# Minibinder design against a hydrogenase maturation protease

The target was a hydrogenase maturation protease from the Bacteroidota/Chlorobiota group.

Target sequence: MKSEKTDIYTNSETGCKPLLLIGVGNDSRADDGLGWSFLDRVKEKFPDGKMPLNPGAGPVPFDIEYRYQLQVEDAALISHYRKVVFIDATEEVHDEGFAIKECESSGTYHFSSHIQGPESILYLSEVLFGRSPETFIVSISGYEWELGIEMCERAAENLEKAFNTFLDRQLKPEHNVNQ

Starting binder sequence: SFEWIKKMTKKERKELKKIAKAIVDILLDELFKLRKRDKENGGKNPEDKEMIEIIKEIIIALLYIILEIDKQ

In silico complex, binder last:
Amino acid sequence: MKSEKTDIYTNSETGCKPLLLIGVGNDSRADDGLGWSFLDRVKEKFPDGKMPLNPGAGPVPFDIEYRYQLQVEDAALISHYRKVVFIDATEEVHDEGFAIKECESSGTYHFSSHIQGPESILYLSEVLFGRSPETFIVSISGYEWELGIEMCERAAENLEKAFNTFLDRQLKPEHNVNQ
Amino acid sequence: SFEWIKKMTKKERKELKKIAKAIVDILLDELFKLRKRDKENGGKNPEDKEMIEIIKEIIIALLYIILEIDKQ
């Protein structure tokens, strides 16, 4: 009975925090700022740094990180979390304007690549630390990418839908239900 | 644990970060070469396994140094 409550708030996996949100992009390049704007919405909604993650459980603390791009040291960062959410813009057009999916480890690492994706960072965390967090990707459809231009209205609508769905679904994989 | 990083100047931390990232790049290359060699040998060379663990520990320490610098 006692251990059930400690898993949520006081579980002493001392180097393992409940939740990390990482927004990737560049807010000076129109819709490429979607990931950062998502984080800004989270901070606005939950100024005390806690959010409801599962029905029936109390709010859990979360950390936020802004990135222009992912780096290899992020593999060490995410290894300290039970759950990680990457939020990024995509050129891919989704029917709902966004997609939320579970992140799969890449199974490979290309050391000569200058661009690291969430799948590669997850793989590095597994290789280096022998474990990896439960990880999700929120991809938000964008349309404008020019430097010095504001996010377009359509992308802002997609952002709002993604944010509301994220809160409602509490990170449940979409594909498990439909397949 | 990394209290000595807090005592560095901003310029010194920036240079340390550049050196640390360069070393991490080199060691990651070696790590994955050794992992490939260990897999091809069916895991039968204990020197490869030992070196893999040593390189992993060095990379991990450097990644924590980089993260600590970024906090400053």
């Amino acid at each position: 009975m006692k251990s059930e409550k400690t898993d949520i708030y006081t579980n002493s996996e001392t180097g393992c925090k409940p939740l990390l949100l990482i927004g990737v992009g560049n807010d000076s390049r129109a819709d490429d700022g979607l990931g950062w704007s998502f984080l800004d919405r989270v901070k606005e909604k939950f100024p005390d740094g806690k959010m409801p993650l599962n029905p029936g459980a109390g709010p859990v603390p979360f950390d936020i990180e802004y990135r222009y791009q992912l780096q290899v040291e992020d593999a060490a960062l995410i290894s300290h979390y039970r759950k990680v959410v990457f939020i990024d813009a995509t050129e891919e057009v989704h029917d709902e304007g966004f997609a939320i999916k579970e992140c799969e480890s890449s199974g490979t690492y290309h050391f000569s690549s200058h661009i690291q994706g969430p799948e590669s960072i997850l793989y590095l965390s597994e290789v280096l630390f022998g474990r990896s967090p439960e990880t999700f990707i929120v991809s938000i459809s964008g349309y404008e990418w020019e430097l010095g231009i504001e996010m377009c209205e359509r992308a802002a609508e997609n952002l709002e839908k993604a944010f509301n769905t994220f809160l409602d679904r509490q990170l449940k994989p979409e594909h498990n239900v439909n397949q | 644990s990394f209290e000595w990083i807090k005592k560095m100047t901003k310029k010194e931390r920036k240079e340390l970060k550049k050196i640390a990232k360069a070393i991490v790049d080199i060691l990651l290359d070696e790590l994955f070469k050794l992992r490939k060699r260990d897999k091809e040998n069916g895991g039968k060379n204990p020197e490869d396994k030992e070196m893999i663990e040593i390189i992993k520990e060095i990379i991990i320490a450097l990644l924590y140094i980089i993260l600590e610098i970024d906090k400053q």

All structures and binding outcomes described here were predicted by computation, and none was measured.

## The surface around the target's Y109, V127 and L128

The first mutant combined L31K in binder helix 2 with I59V in helix 3, and its predicted binding was much weaker than that of the starting design, the initial reference. L31 had grazed the target's V127 and L128, while I59 had rested against L128. The mutant could not be placed reliably on the target, so its contacts were unknown. A charge beside this nonpolar patch and a shorter side chain over it could each have been costly. Neither replacement was kept.

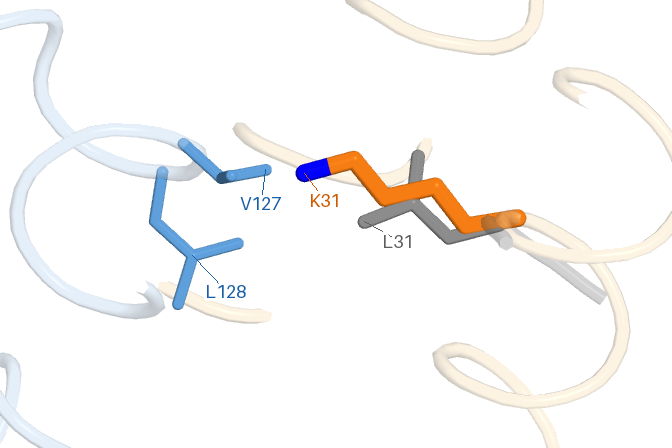
L31K near the target's V127 and L128, overlaid on the reference pose, with the old side chain in gray, the new one in orange and target residues in blue. Each close-up shows one of several predicted models, with close polar atoms joined by dashes; the text goes by what most predictions agree on, which may be fewer bonds.

K56E, in helix 3, was predicted to be deleterious and was dropped. The lysine had hydrogen-bonded to the backbone of the target's V127 and lain against L128, but the glutamate mutant had no dependable binding model. A lysine amine can donate a hydrogen bond to a backbone carbonyl and a carboxylate cannot, which may explain the loss.

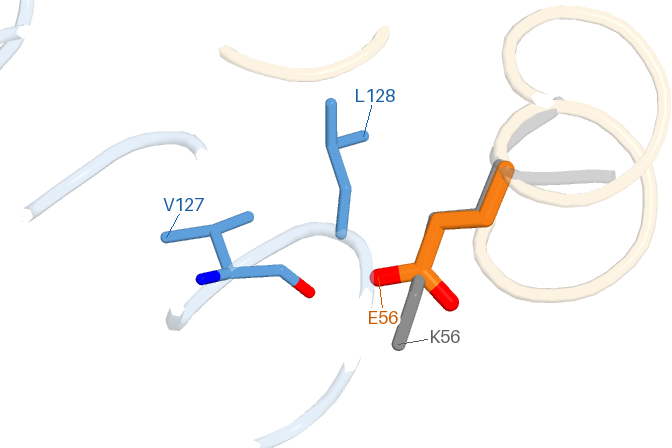
K56E beside the target's V127 and L128, overlaid on the reference pose.

With L28K and F32M together in helix 2, predicted affinity was far lower. In the reference, L28 touched the target's V72 and Y109, and F32 nestled among Y109, Y123, L124 and V127. The mutant's placement was uncertain. Putting a charge into this hydrophobic cluster while exchanging a broad ring for a flexible chain probably disrupted it, though the two effects could not be separated. The reference was unchanged.

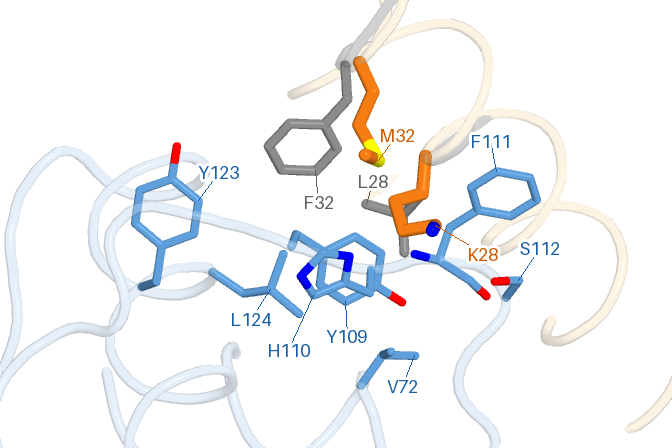
L28K and F32M overlaid on the reference pose, with target residues including V72, Y109, F111, Y123 and L124.

The single replacement K56M made predicted binding much weaker and was also discarded. Again, no trustworthy arrangement of the complex emerged. Methionine could in principle cover the target's L128 as the lysine's carbon chain had, but like glutamate it offers no side-chain donor for the V127 backbone. Both mutants thus suggested that the amine mattered, although nothing showed why methionine fared worse.

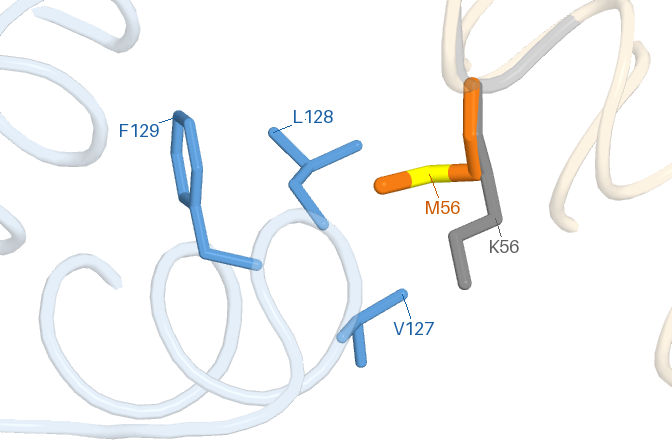
K56M near the target's V127, L128 and F129, overlaid on the reference pose.

## The target's F111, H80 and E73

Pairing D29Y in helix 2 with Y64E in helix 3 gave much stronger predicted binding. D29 had only brushed the target's F111, whereas the tyrosine settled against it, a natural pairing of aromatic rings. At position 64, the old tyrosine had hydrogen-bonded to the target's H80 and leaned on H80 and F129. The glutamate gave up that packing but kept a hydrogen bond to the histidine. The new aromatic contact was a plausible source of the gain, but neither replacement was tested alone. This mutant became the reference.

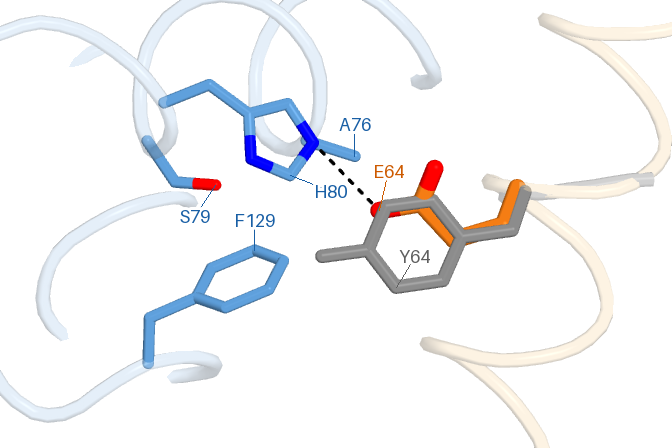
Y64E with the target's A76, S79, H80 and F129.

D70N, near the end of helix 3, was predicted to be beneficial. The aspartate had sat close to the target's E73, placing like charges together. Asparagine, similar in size but uncharged, made only light contact there, so relief of repulsion was the likely explanation. Although the binder's K56 lost its packing against the target's L128, the replacement was carried forward in the new reference.

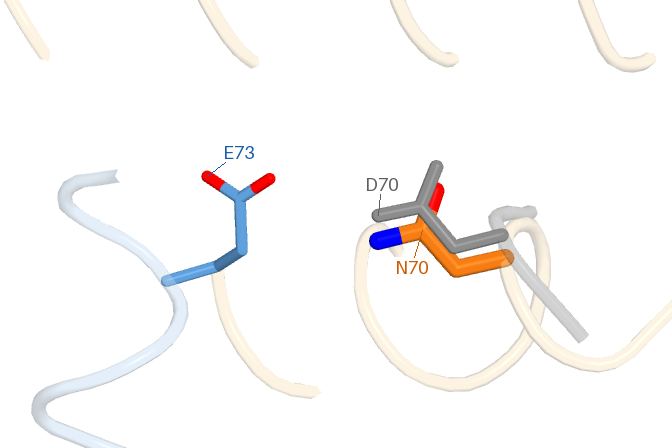
D70N next to the target's E73.

## The target's Y123 to L128 stretch and the binder's N-terminus

Predicted affinity was much lower for the mutant carrying M51I and I59T, both in helix 3. Position 51 made no consistent contact with the target as either residue. I59 had covered the target's L128, but the smaller, more polar threonine did not engage it, and the binder shifted. Together with the earlier mutant containing I59V, this suggested a need for a full-sized hydrophobic side chain at 59, though both mutants carried a second change. The pair was rejected.

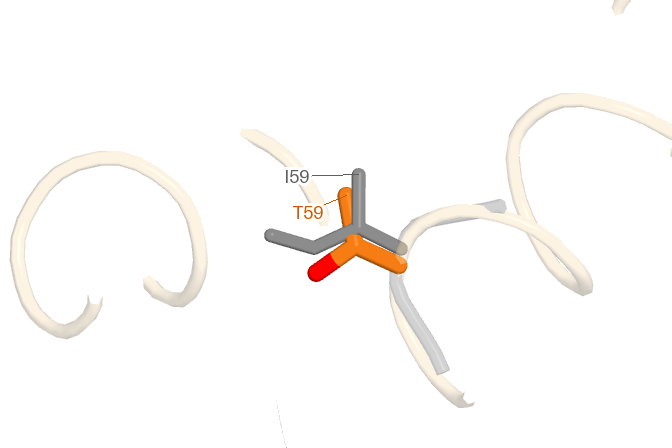
I59T, with the old binder overlaid on the new pose and no target residue near enough to be drawn.

D25Q and R35K, both in helix 2, together made predicted binding stronger. D25 had stayed clear of the target, while the longer, neutral glutamine just reached its V72 and Y109. R35 had hydrogen-bonded to the target's Y123 and lain along V127, and the lysine kept only the V127 contact. The binder's L28 also lost touch with the target's V72. These contacts did not readily explain the gain, although removing an acid beside a nonpolar surface may have helped. Both replacements entered the reference.

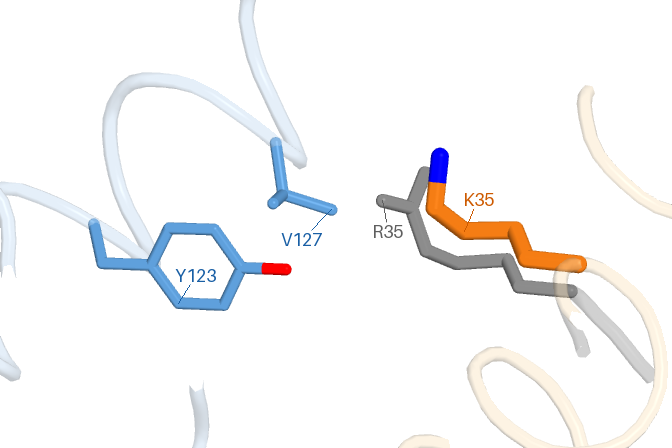
R35K beside the target's Y123 and V127.

F2Y, in the binder's N-terminal loop, was predicted to be neutral. Neither ring held a lasting contact with the target, so the added hydroxyl apparently had little to act on. The reference retained F2.

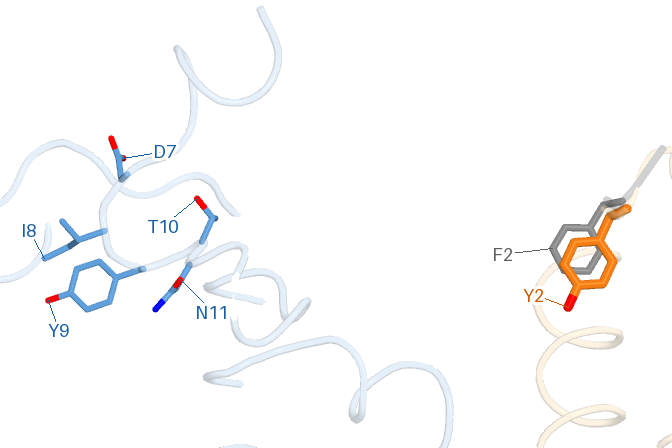
F2Y with the target's D7, I8, Y9, T10 and N11.

## Binder helix 3 and the target's V72 to H80 helix

The helix 3 replacements L63I and K71E were predicted to be strongly deleterious as a pair. L63 had fitted against the target's V72, E73 and A76. The isoleucine instead met L124 and L128, with the binder in a different pose. Position 71 did not engage the target before or after. Isoleucine branches closer to the backbone than leucine and may have fitted the original site poorly, but an effect of the charge reversal at 71 could not be excluded. Neither was adopted.

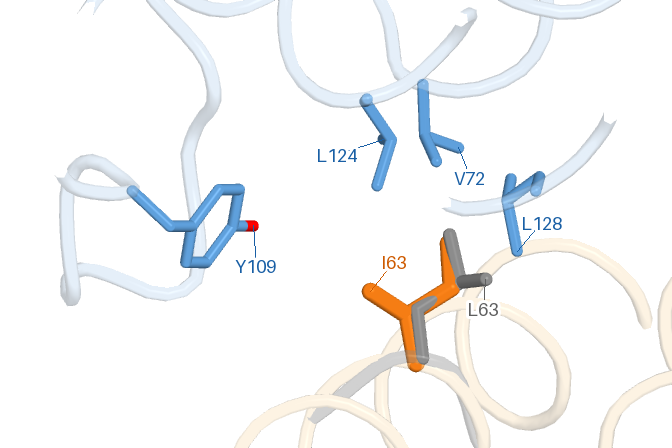
L63I with the target's V72, Y109, L124 and L128, the old binder overlaid on the new pose.

Predicted binding was essentially unchanged by A61L in helix 3. Neither alanine nor leucine made a persistent contact with the target, so the extra hydrophobic bulk seemed to go unused. The reference kept A61.

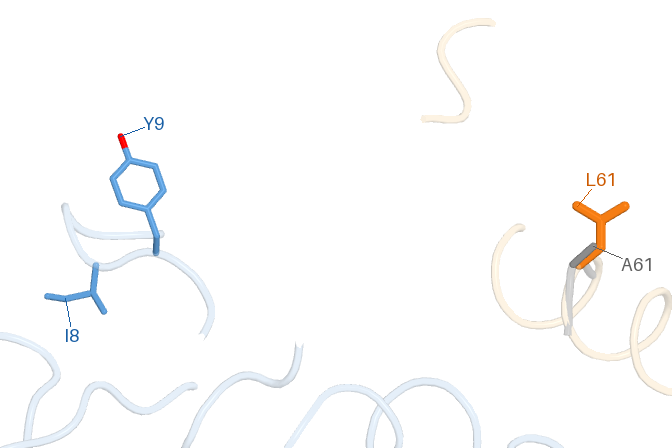
A61L with the target's I8 and Y9.

A mutant with A61V and I66M, both in helix 3, also had about the same predicted affinity as the reference. Valine at 61 stayed out of the interface, and methionine at 66 lay against the target's E73 as isoleucine had. The salt bridge to E73 passed from the binder's K21 to its K17. One set of contacts had apparently been traded for an equivalent one, and the mutant was not taken further.

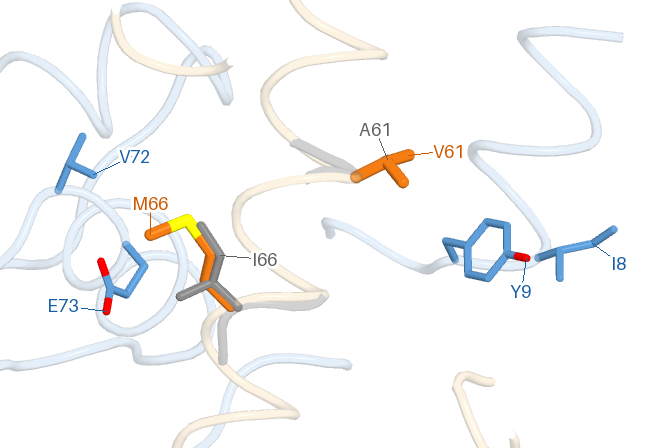
A61V and I66M with the target's I8, Y9, V72 and E73.

Combining F2L in the N-terminal loop with L67A in helix 3 left predicted binding far weaker. Position 2 remained uninvolved. L67 had spanned the target's E73, A76 and L77, and alanine was too short to maintain those contacts. The hydrogen bond from the binder's E64 to the target's H80 disappeared too. Since the lost contacts clustered around 67, L67A was the likelier cause. The reference stood.

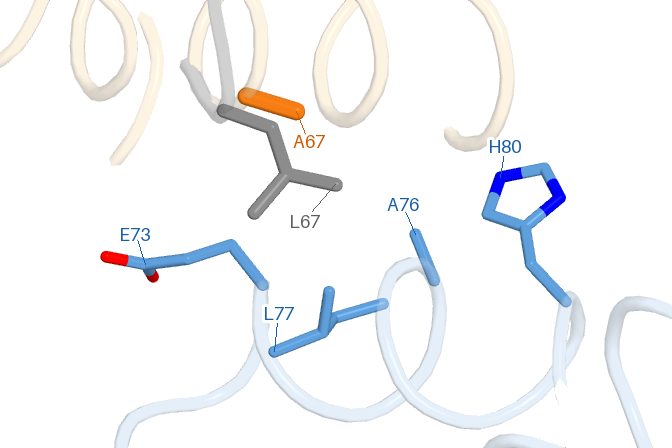
L67A facing the target's E73, A76, L77 and H80.

F2T with L67Q, at the same two positions, was predicted to be highly deleterious and was set aside. The threonine found no partner on the target. The glutamine reached the target's L77 but not E73 or A76, and the bond between binder E64 and target H80 was again lost. Both mutants suggested that position 67 needed bulk and nonpolar character together, perhaps also to hold E64 near the histidine.

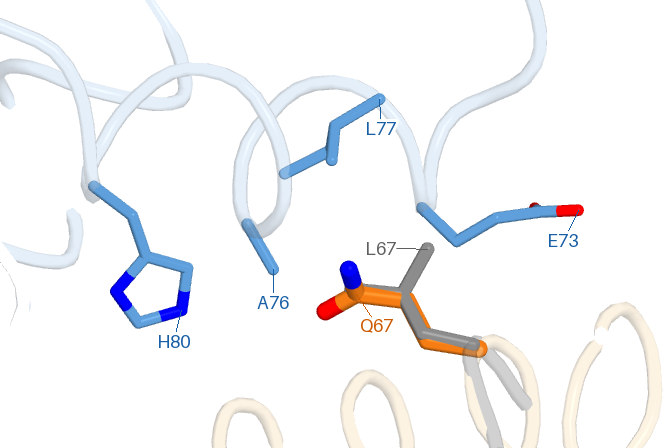
L67Q facing the target's E73, A76, L77 and H80.

## Binder helix 2 at the target's V72 and L128

For V24M with L31F, both in helix 2, predicted affinity was lower. Methionine preserved the valine's contact with the target's V72, and phenylalanine pressed against L128, where leucine had only skimmed V127 and L128. The binder's K56 regained contact with the target's L128, and its L63 reached F129. However, the target's V127 lost both its packing with binder K35 and its backbone hydrogen bond with binder K56. The larger side chains may have nudged the binder away from V127, at a cost the new packing did not repay. The pair was not retained.

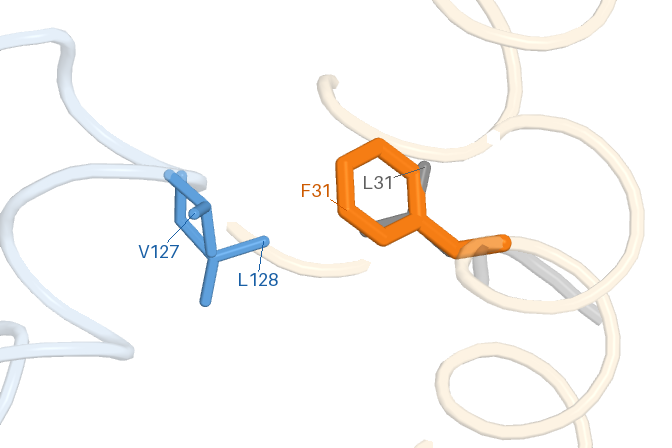
L31F beside the target's V127 and L128.

## The complete interface

The best design was the reference carrying D25Q, D29Y, R35K, Y64E and D70N. Its predicted binding was much stronger than that of the starting design, and its interface was modelled with confidence.

Final binder sequence: SFEWIKKMTKKERKELKKIAKAIVQILLYELFKLKKRDKENGGKNPEDKEMIEIIKEIIIALLEIILEINKQ

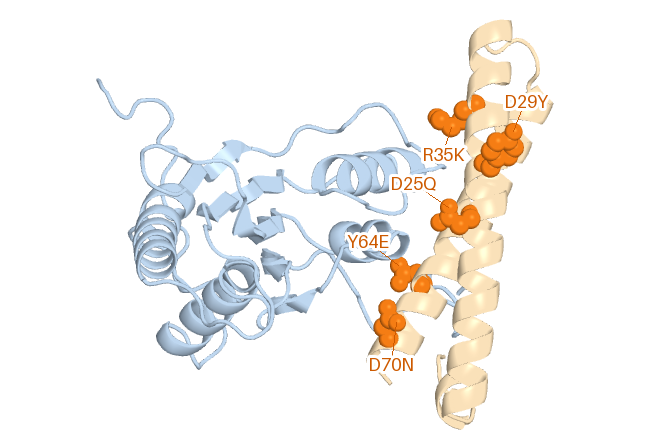
The whole final complex, with the target in pale blue, the binder in pale orange and side chains that differ from the start as orange spheres.

The predictions favored a hydrophobic face built from binder helices 2 and 3. On helix 2, V24 met the target's V72, L28 met Y109, and the aromatic Y29 and F32 covered F111, with F32 also reaching Y109, Y123, L124 and V127. On helix 3, I59 and I60 covered the target's L128, while leucines at 63 and 67 lay along the helix bearing E73 and A76. Mutants that shortened, reshaped or added polarity to this core had much weaker predicted binding, although each carried two replacements.

At the edges, the predictions favored lysine at 56, bonded to the target's V127 backbone, and a neutral amide at 70, near the target's E73. The best design also had K21 pairing with the target's Q71 and E73, E64 bonding to H80, and K35 lying along V127. Binder positions 2 and 61 offered no gain, and 66 appeared to accept either isoleucine or methionine. The modelled outcomes argued against an acid next to the target's E73, a lysine introduced into the hydrophobic face, a small or polar residue at 59 or 67, and added bulk that costs the contacts with the target's V127.